# Designing a minibinder for NADH-dependent flavin reductase

The target is NADH-dependent flavin reductase: MPGVLQQTKTPAPRPRPIPHAEGVSNDEFRGALARLAAGVVLITAQEPPLDENGRGEDVGMTATAFMSVSLDPPLVMVSLRNDSRMDDLLSEQPLWAVSVLAESQRHVAGRFAMKGRISDRLLFEDIPYTRGEVTAAPLIGGALATLECRTEQRVVAGDHTLVIGRVLSAALPSGDGSPLTYFRGRYRQLG

The starting binder is: MELDENLTYSEIYNKFLDFVFEEKTEEQYELAKYYKDRKDEKTSELMKVIYDYIEENGTKEMLDI

Here is the predicted structure of the unmutated complex.
């Protein structure tokens, strides 16, 4: 016996409104992403000299928004705030370096993460480094790995710019070591 | 807290960063107060950075992208 009472027309469902159509709040975003454990790198570069008698200043910036992109060609990327000194510098010249920080280097990471006015020249005076042969950028002594990069592409993405670099040189200055990690807003050791 | 008049600029910076990492806001203030009158250039620059941090960002995440 067919049931006569149950053939109600269901209107096509309206698309549900997308909650937070513009995106999550800053706090929601930071909270979620803080649970993604990340390695910690120092991005370094040298500014062009300001006068004929000087050398350019060294610039450094701690980052966790760093990843490999491609094997062939060998590409990496870093995400830089559009108002950072590093983004300004890399818009003017393409050479930069990456130092993958060891667990013992959390103070280095902390110094270059602060949004302060202390000059990077003063910061670099206390930190052992060598000079990259390809980039002239500081390569942090004791780092687990160092990369020297040339910018391949820049992509503006909201309030950041993705800087995609071709890796021209790679080294492992510290043979064994544990990485510095960043998790839930804290520098951690692996293990 | 082991604050010492003989600590170097670098040792002071590292202690401050440890207090930041550990979210010890009162200790950040006490460190700034203890060293506020140091005259050497590096420590004077550091104190400006520390006071600005305490005023604006005492609980903010250190790492910023």
């Amino acid at each position: 016996m067919p049931g006569v009472l149950q053939q109600t027309k269901t209107p096509a469902p309206r698309p549900r409104p997308i909650p937070h159509a513009e995106g999550v709040s800053n706090d929601e975003f930071r909270g979620a992403l803080a649970r993604l454990a990340a390695g910690v790198v120092l991005i370094t570069a040298q500014e062009p000299p300001l006068d004929e008698n000087g050398r350019g200043e060294d610039v450094g910036m701690t980052a966790t928004a760093f990843m490999s992109v491609s094997l062939d060609p060998p590409l990496v990327m870093v995400s830089l705030r559009n108002d950072s000194r590093m983004d300004d510098l890399l818009s003017e010249q393409p050479l930069w370096a990456v130092s993958v920080l060891a667990e013992s280097q959390r103070h280095v990471a902390g110094r270059f993460a602060m949004k302060g006015r202390i000059s990077d020249r003063l910061l670099f005076e206390d930190i052992p480094y060598t000079r990259g042969e390809v980039t002239a950028a500081p390569l942090i002594g004791g780092a687990l790995a160092t990369l020297e990069c040339r910018t391949e592409q820049r992509v503006v993405a909201g309030d950041h710019t993705l800087v995609i670099g071709r890796v021209l040189s790679a080294a492992l200055p510290s043979g064994d070591g544990s990485p510095l990690t960043y998790f839930r807003g804290r520098y951690r050791q692996l293990g | 807290m082991e604050l010492d008049e003989n600590l170097t600029y670098s040792e002071i910076y590292n202690k401050f960063l440890d207090f930041v990492f550990e979210e010890k806001t009162e200790e950040q203030y006490e460190l700034a107060k203890y060293y506020k009158d140091r005259k050497d250039e590096k420590t004077s620059e550091l104190m400006k950075v520390i006071y600005d941090y305490i005023e604006e960002n005492g609980t903010k995440e250190m790492l910023d992208i």

All structures here are predictions, and every binding outcome is computed from them rather than measured.

## The helices facing the target

What does p.Glu45Asn do to binding? It sharply weakens predicted binding, so the starting design remains the baseline. The binder's Glu45, in helix 3, rests against target Ile118, whereas the asparagine candidate has no reliable pose. Losing the negative charge may matter, but the contacts do not explain the drop.

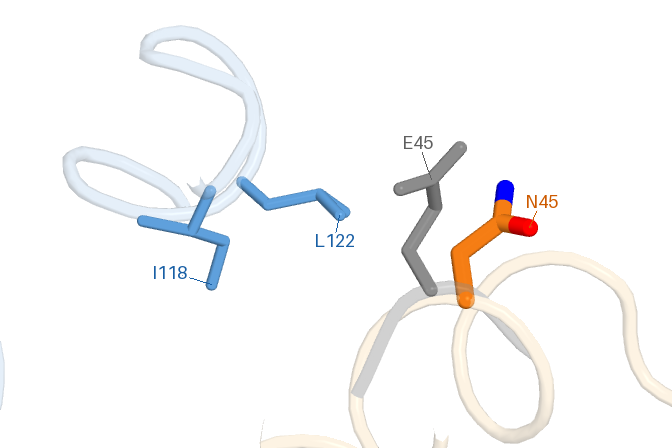
The p.Glu45Asn site, with the old side chain gray, the new one orange, and target Ile118 and Leu122 blue. Only one of the repeated predictions is pictured each time, with dashes for its possible hydrogen bonds; a bond that most other predictions lack is treated as absent in the text.

Does p.Ser10Glu/p.Leu17Arg hold the target more firmly than the baseline does? No, far less firmly in the model. In binder helix 1, Ser10 hydrogen-bonds to target Arg111 and touches Asp126, while the binder's Leu17 lies against target His107, Gly110 and Arg111. The candidate cannot be placed with confidence. Repulsion between like charges is plausible at either site, and neither substitution is kept.

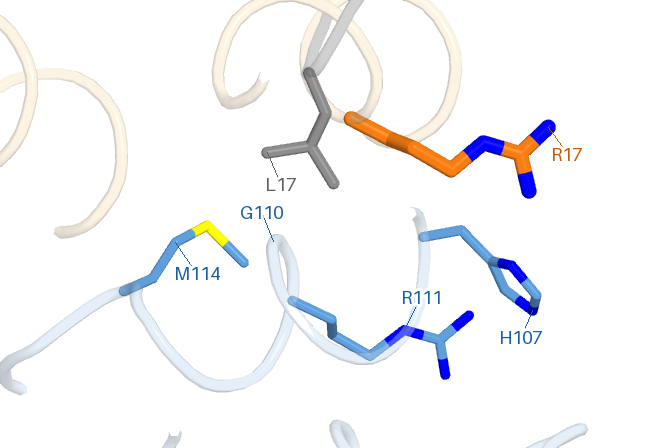
The p.Leu17Arg substitution beside target His107, Gly110, Arg111 and Met114.

Does p.Leu3Phe/p.Tyr13Phe make the binder stick better? Yes, predicted binding improves greatly, and both substitutions enter the baseline. Binder position 3, in a loop, has no stable target contact before or after. At position 13, the ring keeps target Arg111 and Met114 and trades Leu123 for Ile118. Shedding the hydroxyl may suit these largely nonpolar surroundings, though neither substitution is tested alone.

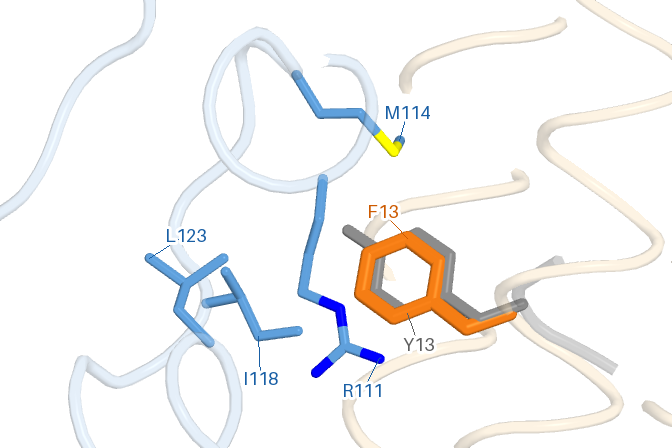
The p.Tyr13Phe substitution among target Arg111, Met114, Ile118 and Leu123.

Where does p.Gln28Met/p.Val49Ile land relative to the baseline? Above it in predicted binding, so both are carried forward. Neither residue at binder position 28, in helix 2, steadily engages the target. Binder Val49 sits against target Gly116 and Ile118, while isoleucine only grazes Ile118 and Leu122. The pose shifts: binder Glu45 gains a salt bridge to target Arg121, and binder Leu46 reaches target Ile118. The benefit may come from this reseating.

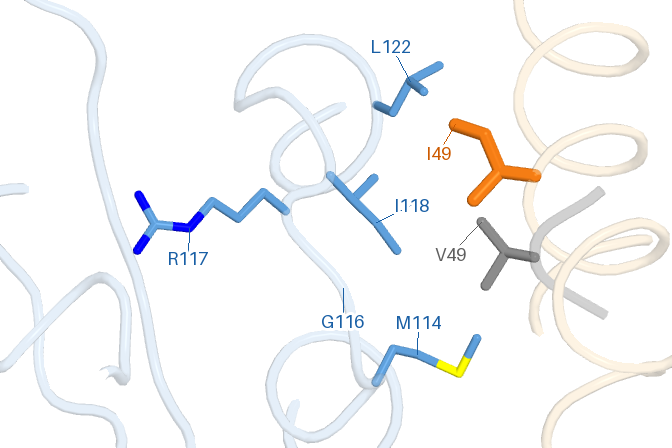
The p.Val49Ile substitution near target Gly116, Ile118 and Leu122.

How does p.Leu17Thr/p.Lys42Tyr affect affinity? Predicted affinity decreases, and the baseline stands. The smaller threonine at binder position 17 keeps target Gly110 and Met114 but loses His107 and Arg111. In helix 3, binder Tyr42 still touches target Glu125, but lacks lysine's salt bridge to it and contact with target Leu122. Either loss could be responsible.

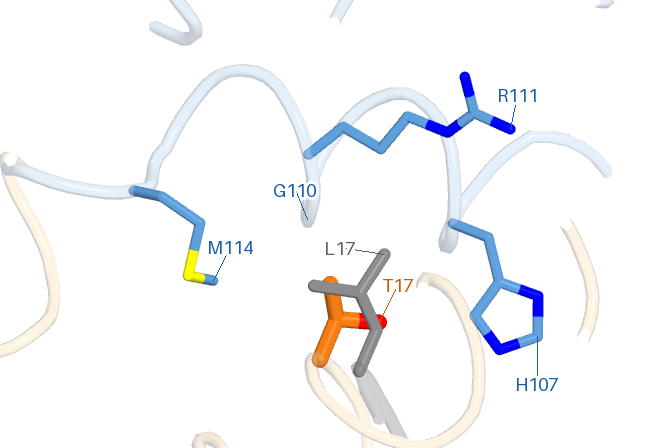
The p.Leu17Thr substitution with target His107, Gly110, Arg111 and Met114.

What does p.Phe16Trp/p.Glu45Leu do to binding? It weakens modelled binding, and the pair is dropped. Tryptophan at binder position 16 meets target Met114, just as phenylalanine does. Leucine at 45 keeps target Leu122 but cannot form the salt bridge to Arg121. That again suggests a use for glutamate's charge, although the larger ring may share the blame.

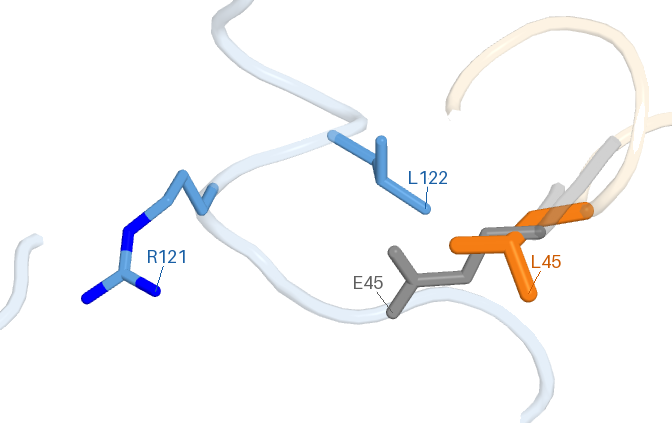
The p.Glu45Leu substitution beside target Arg121 and Leu122.

## The rim and the C-terminal tail

Does p.Asn57Tyr leave the target more firmly bound? Yes, more firmly by prediction, and this candidate becomes the baseline. Neither residue at this helix 3 position makes a lasting target contact. Elsewhere, binder Ile50 gains contact with target Ile118, while binder Phe13 loses target Met114. The effect may be indirect, as the contacts offer no clear explanation.

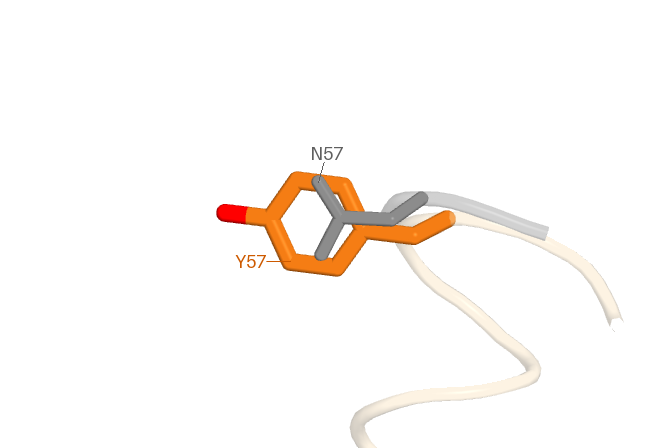
The p.Asn57Tyr substitution, with no target residue near enough to draw.

Does p.Asp64Leu help the binder stick? No, it makes computed binding worse and is set aside. In the binder's tail, Asp64 forms a salt bridge with target Arg81, touches Lys115 and shares a backbone hydrogen bond with Ala113. Leucine settles instead against target Thr62, Tyr182 and Tyr187. This new packing apparently cannot replace an acid beside basic residues.

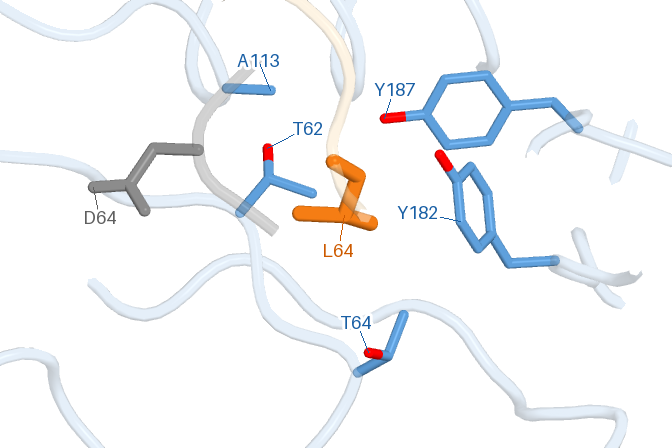
The p.Asp64Leu substitution near target Thr62, Tyr182 and Tyr187, with the old binder laid onto the new pose.

## Aromatic and aliphatic contacts along the helices

Where does p.Tyr9Arg rank against the baseline? Below it in predicted binding, so tyrosine stays. Binder Tyr9, in helix 1, lies against target Leu122 and Glu125 and hydrogen-bonds to the Leu122 backbone. Arginine still touches that leucine and pairs with the glutamate, but loses the hydrogen bond. The ring and its hydroxyl seem more useful than an added salt bridge.

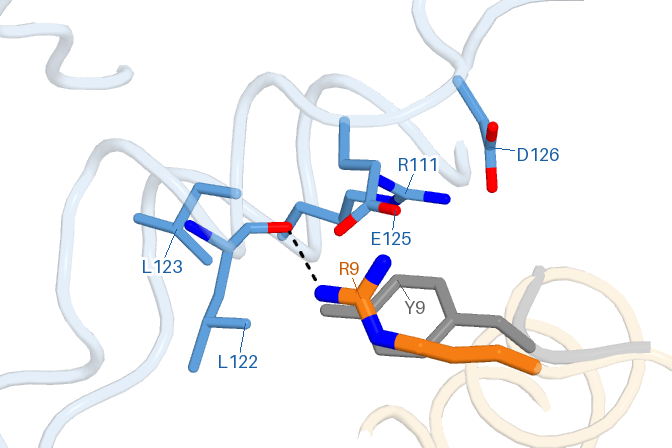
The p.Tyr9Arg substitution near target Leu122, Glu125 and Asp126.

What is the effect of p.Phe13Asn on affinity? Expected affinity falls steeply, and phenylalanine is retained. Binder Phe13 presses against target Arg111 and Leu123, whereas asparagine only brushes Arg111. Binder Tyr9 and Glu45 also lose hold of target Leu122. A small polar side chain probably underfills this site and unsettles its neighbors.

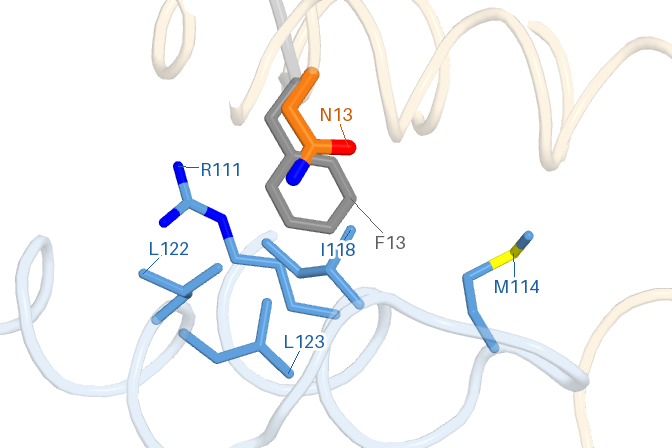
The p.Phe13Asn substitution among target Arg111, Leu122 and Leu123.

What does p.Asp18Met/p.Tyr53Ala do to binding? It weakens predicted binding, leaving the baseline unchanged. Binder Asp18 forms a salt bridge with target Arg106 and a hydrogen bond with His107; methionine merely skims the histidine. Binder Tyr53 covers target Lys115 and Gly116, which alanine hardly reaches. The costs of lost polar bonds and lost ring surface cannot be separated here.

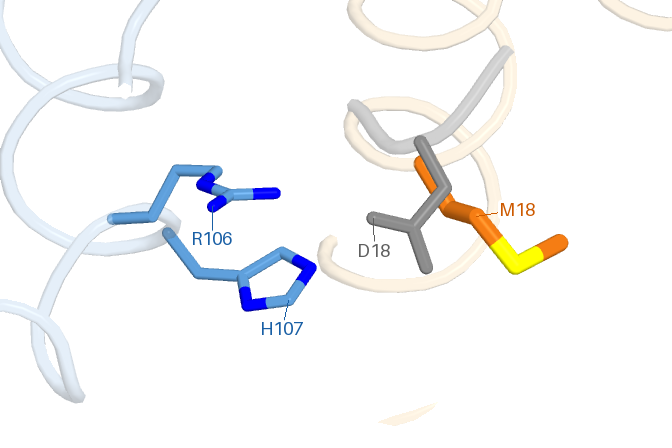
The p.Asp18Met substitution beside target Arg106 and His107.

Is the target held more firmly with p.Leu46Ile? No, much less firmly in the model, so leucine remains. Binder Leu46 leans on target Ile118, but isoleucine finds no consistent partner, and binder Ile50 loses target Met114. The side chains are isomers, so shape is the likely issue: isoleucine branches closer to the backbone.

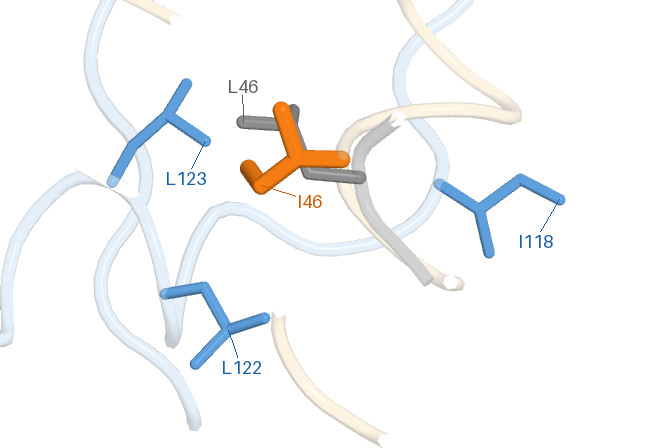
The p.Leu46Ile substitution near target Ile118, Leu122 and Leu123.

## The tail and helix 1

Does p.Asp64Met/p.Ile65Tyr make the binder stick better? No, predicted binding is far worse, and neither is adopted. Methionine at binder position 64 gives up the bonds to target Arg81 and Ala113 and scarcely meets Thr64. Tyrosine at 65 trades target Tyr182 for Met61, Arg81 and a backbone hydrogen bond with Ala65. The pose shifts, and binder Leu46 and Ile50 lose target Ile118. Removing the acid may again contribute.

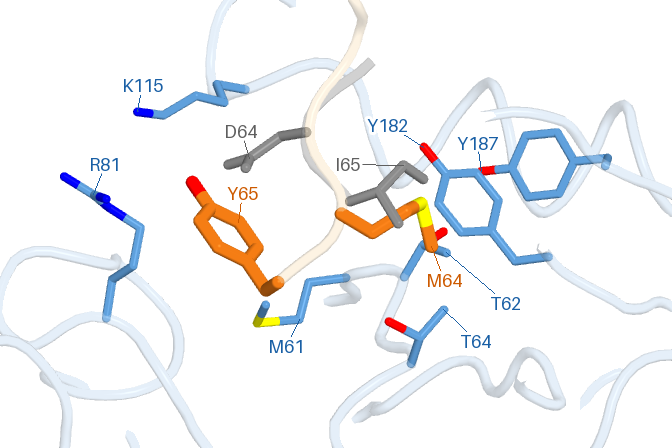
The p.Asp64Met/p.Ile65Tyr pair near target Met61, Thr64, Arg81 and Tyr182, with the old binder laid onto the new pose.

Where does p.Tyr9Asn land relative to the baseline? Far below it in computed binding, so it is discarded. Asparagine loses both the packing and the hydrogen bond with target Leu122, making only glancing contact with Glu125 as the binder shifts. Arginine's milder setback suggests that reaching target Leu122 matters at this position.

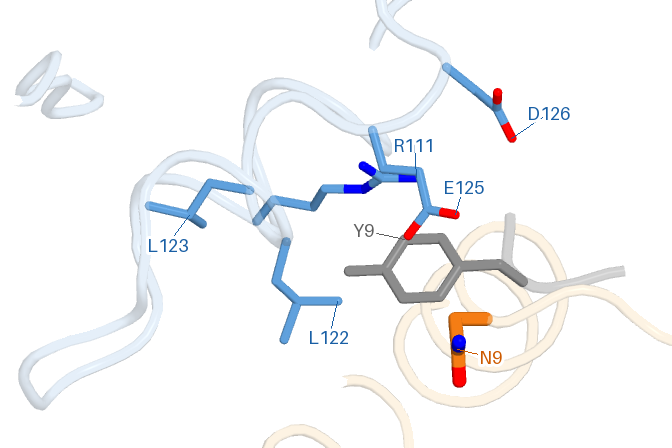
The p.Tyr9Asn substitution near target Leu122, Glu125 and Asp126.

How does p.Leu17Phe/p.Asp18Glu affect affinity? Predicted affinity decreases greatly, and the baseline holds. Binder Phe17 keeps leucine's partners and adds target Leu122. Binder Glu18 touches target Arg106 and His107 without aspartate's salt bridge or hydrogen bond. The pose moves, and binder Tyr9 loses target Leu122. Extra bulk, extra length or both may displace helix 1.

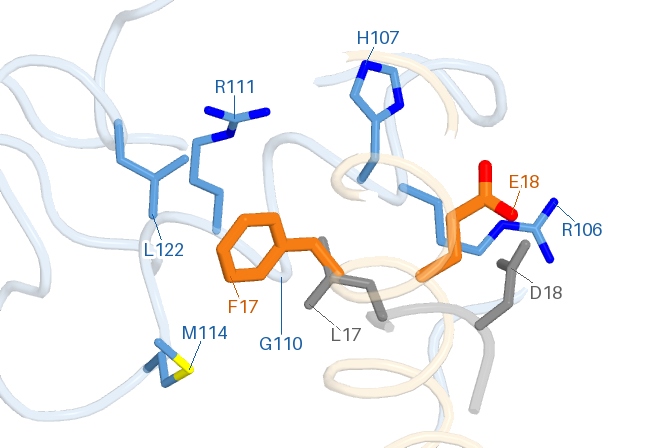
The p.Leu17Phe/p.Asp18Glu pair with target Arg106, His107, Met114 and Leu122.

## The whole interface

The best design carries p.Leu3Phe/p.Tyr13Phe/p.Gln28Met/p.Val49Ile/p.Asn57Tyr. Its interface is modelled with confidence, and it is predicted to bind far better than the start.

Its sequence is: MEFDENLTYSEIFNKFLDFVFEEKTEEMYELAKYYKDRKDEKTSELMKIIYDYIEEYGTKEMLDI

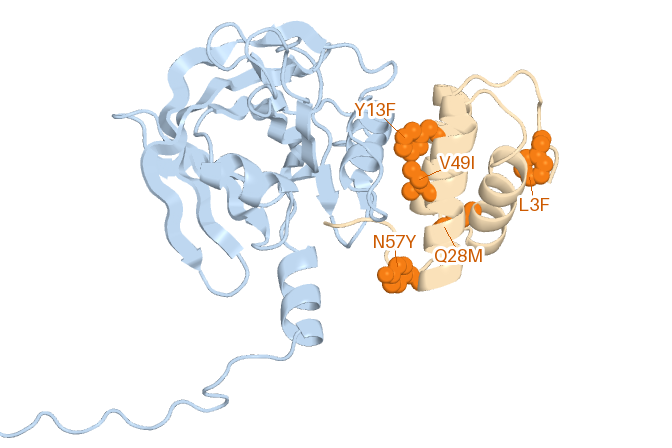
The final complex, with the target pale blue, the binder pale orange and the side chains that differ from the start as orange spheres.

The predictions favor closely fitted nonpolar side chains along the target's surface from His107 to Leu123. On binder helix 1, that means phenylalanine at 13 and leucine at 17, flanked by Phe16 and Phe21, with tyrosine at 9 supplying both packing and a hydrogen bond. On helix 3, binder Leu46, Ile49 and Ile50 gather around target Ile118, and binder Tyr53 covers the adjoining loop. Tyrosine at 57 is favored too, despite having no steady contact.

Around this center, the predictions favor complementary charges: binder Asp18, Glu45 and Asp64 opposite target Arg106, Arg121 and Arg81, respectively, and binder Lys42 opposite target Glu125. Much of the evidence for these pairs comes from combined substitutions. The models disfavor removing those charges, shrinking the rings at 9 and 13 to asparagine, or assuming that a conservative swap, such as isoleucine at 46, will preserve the fit.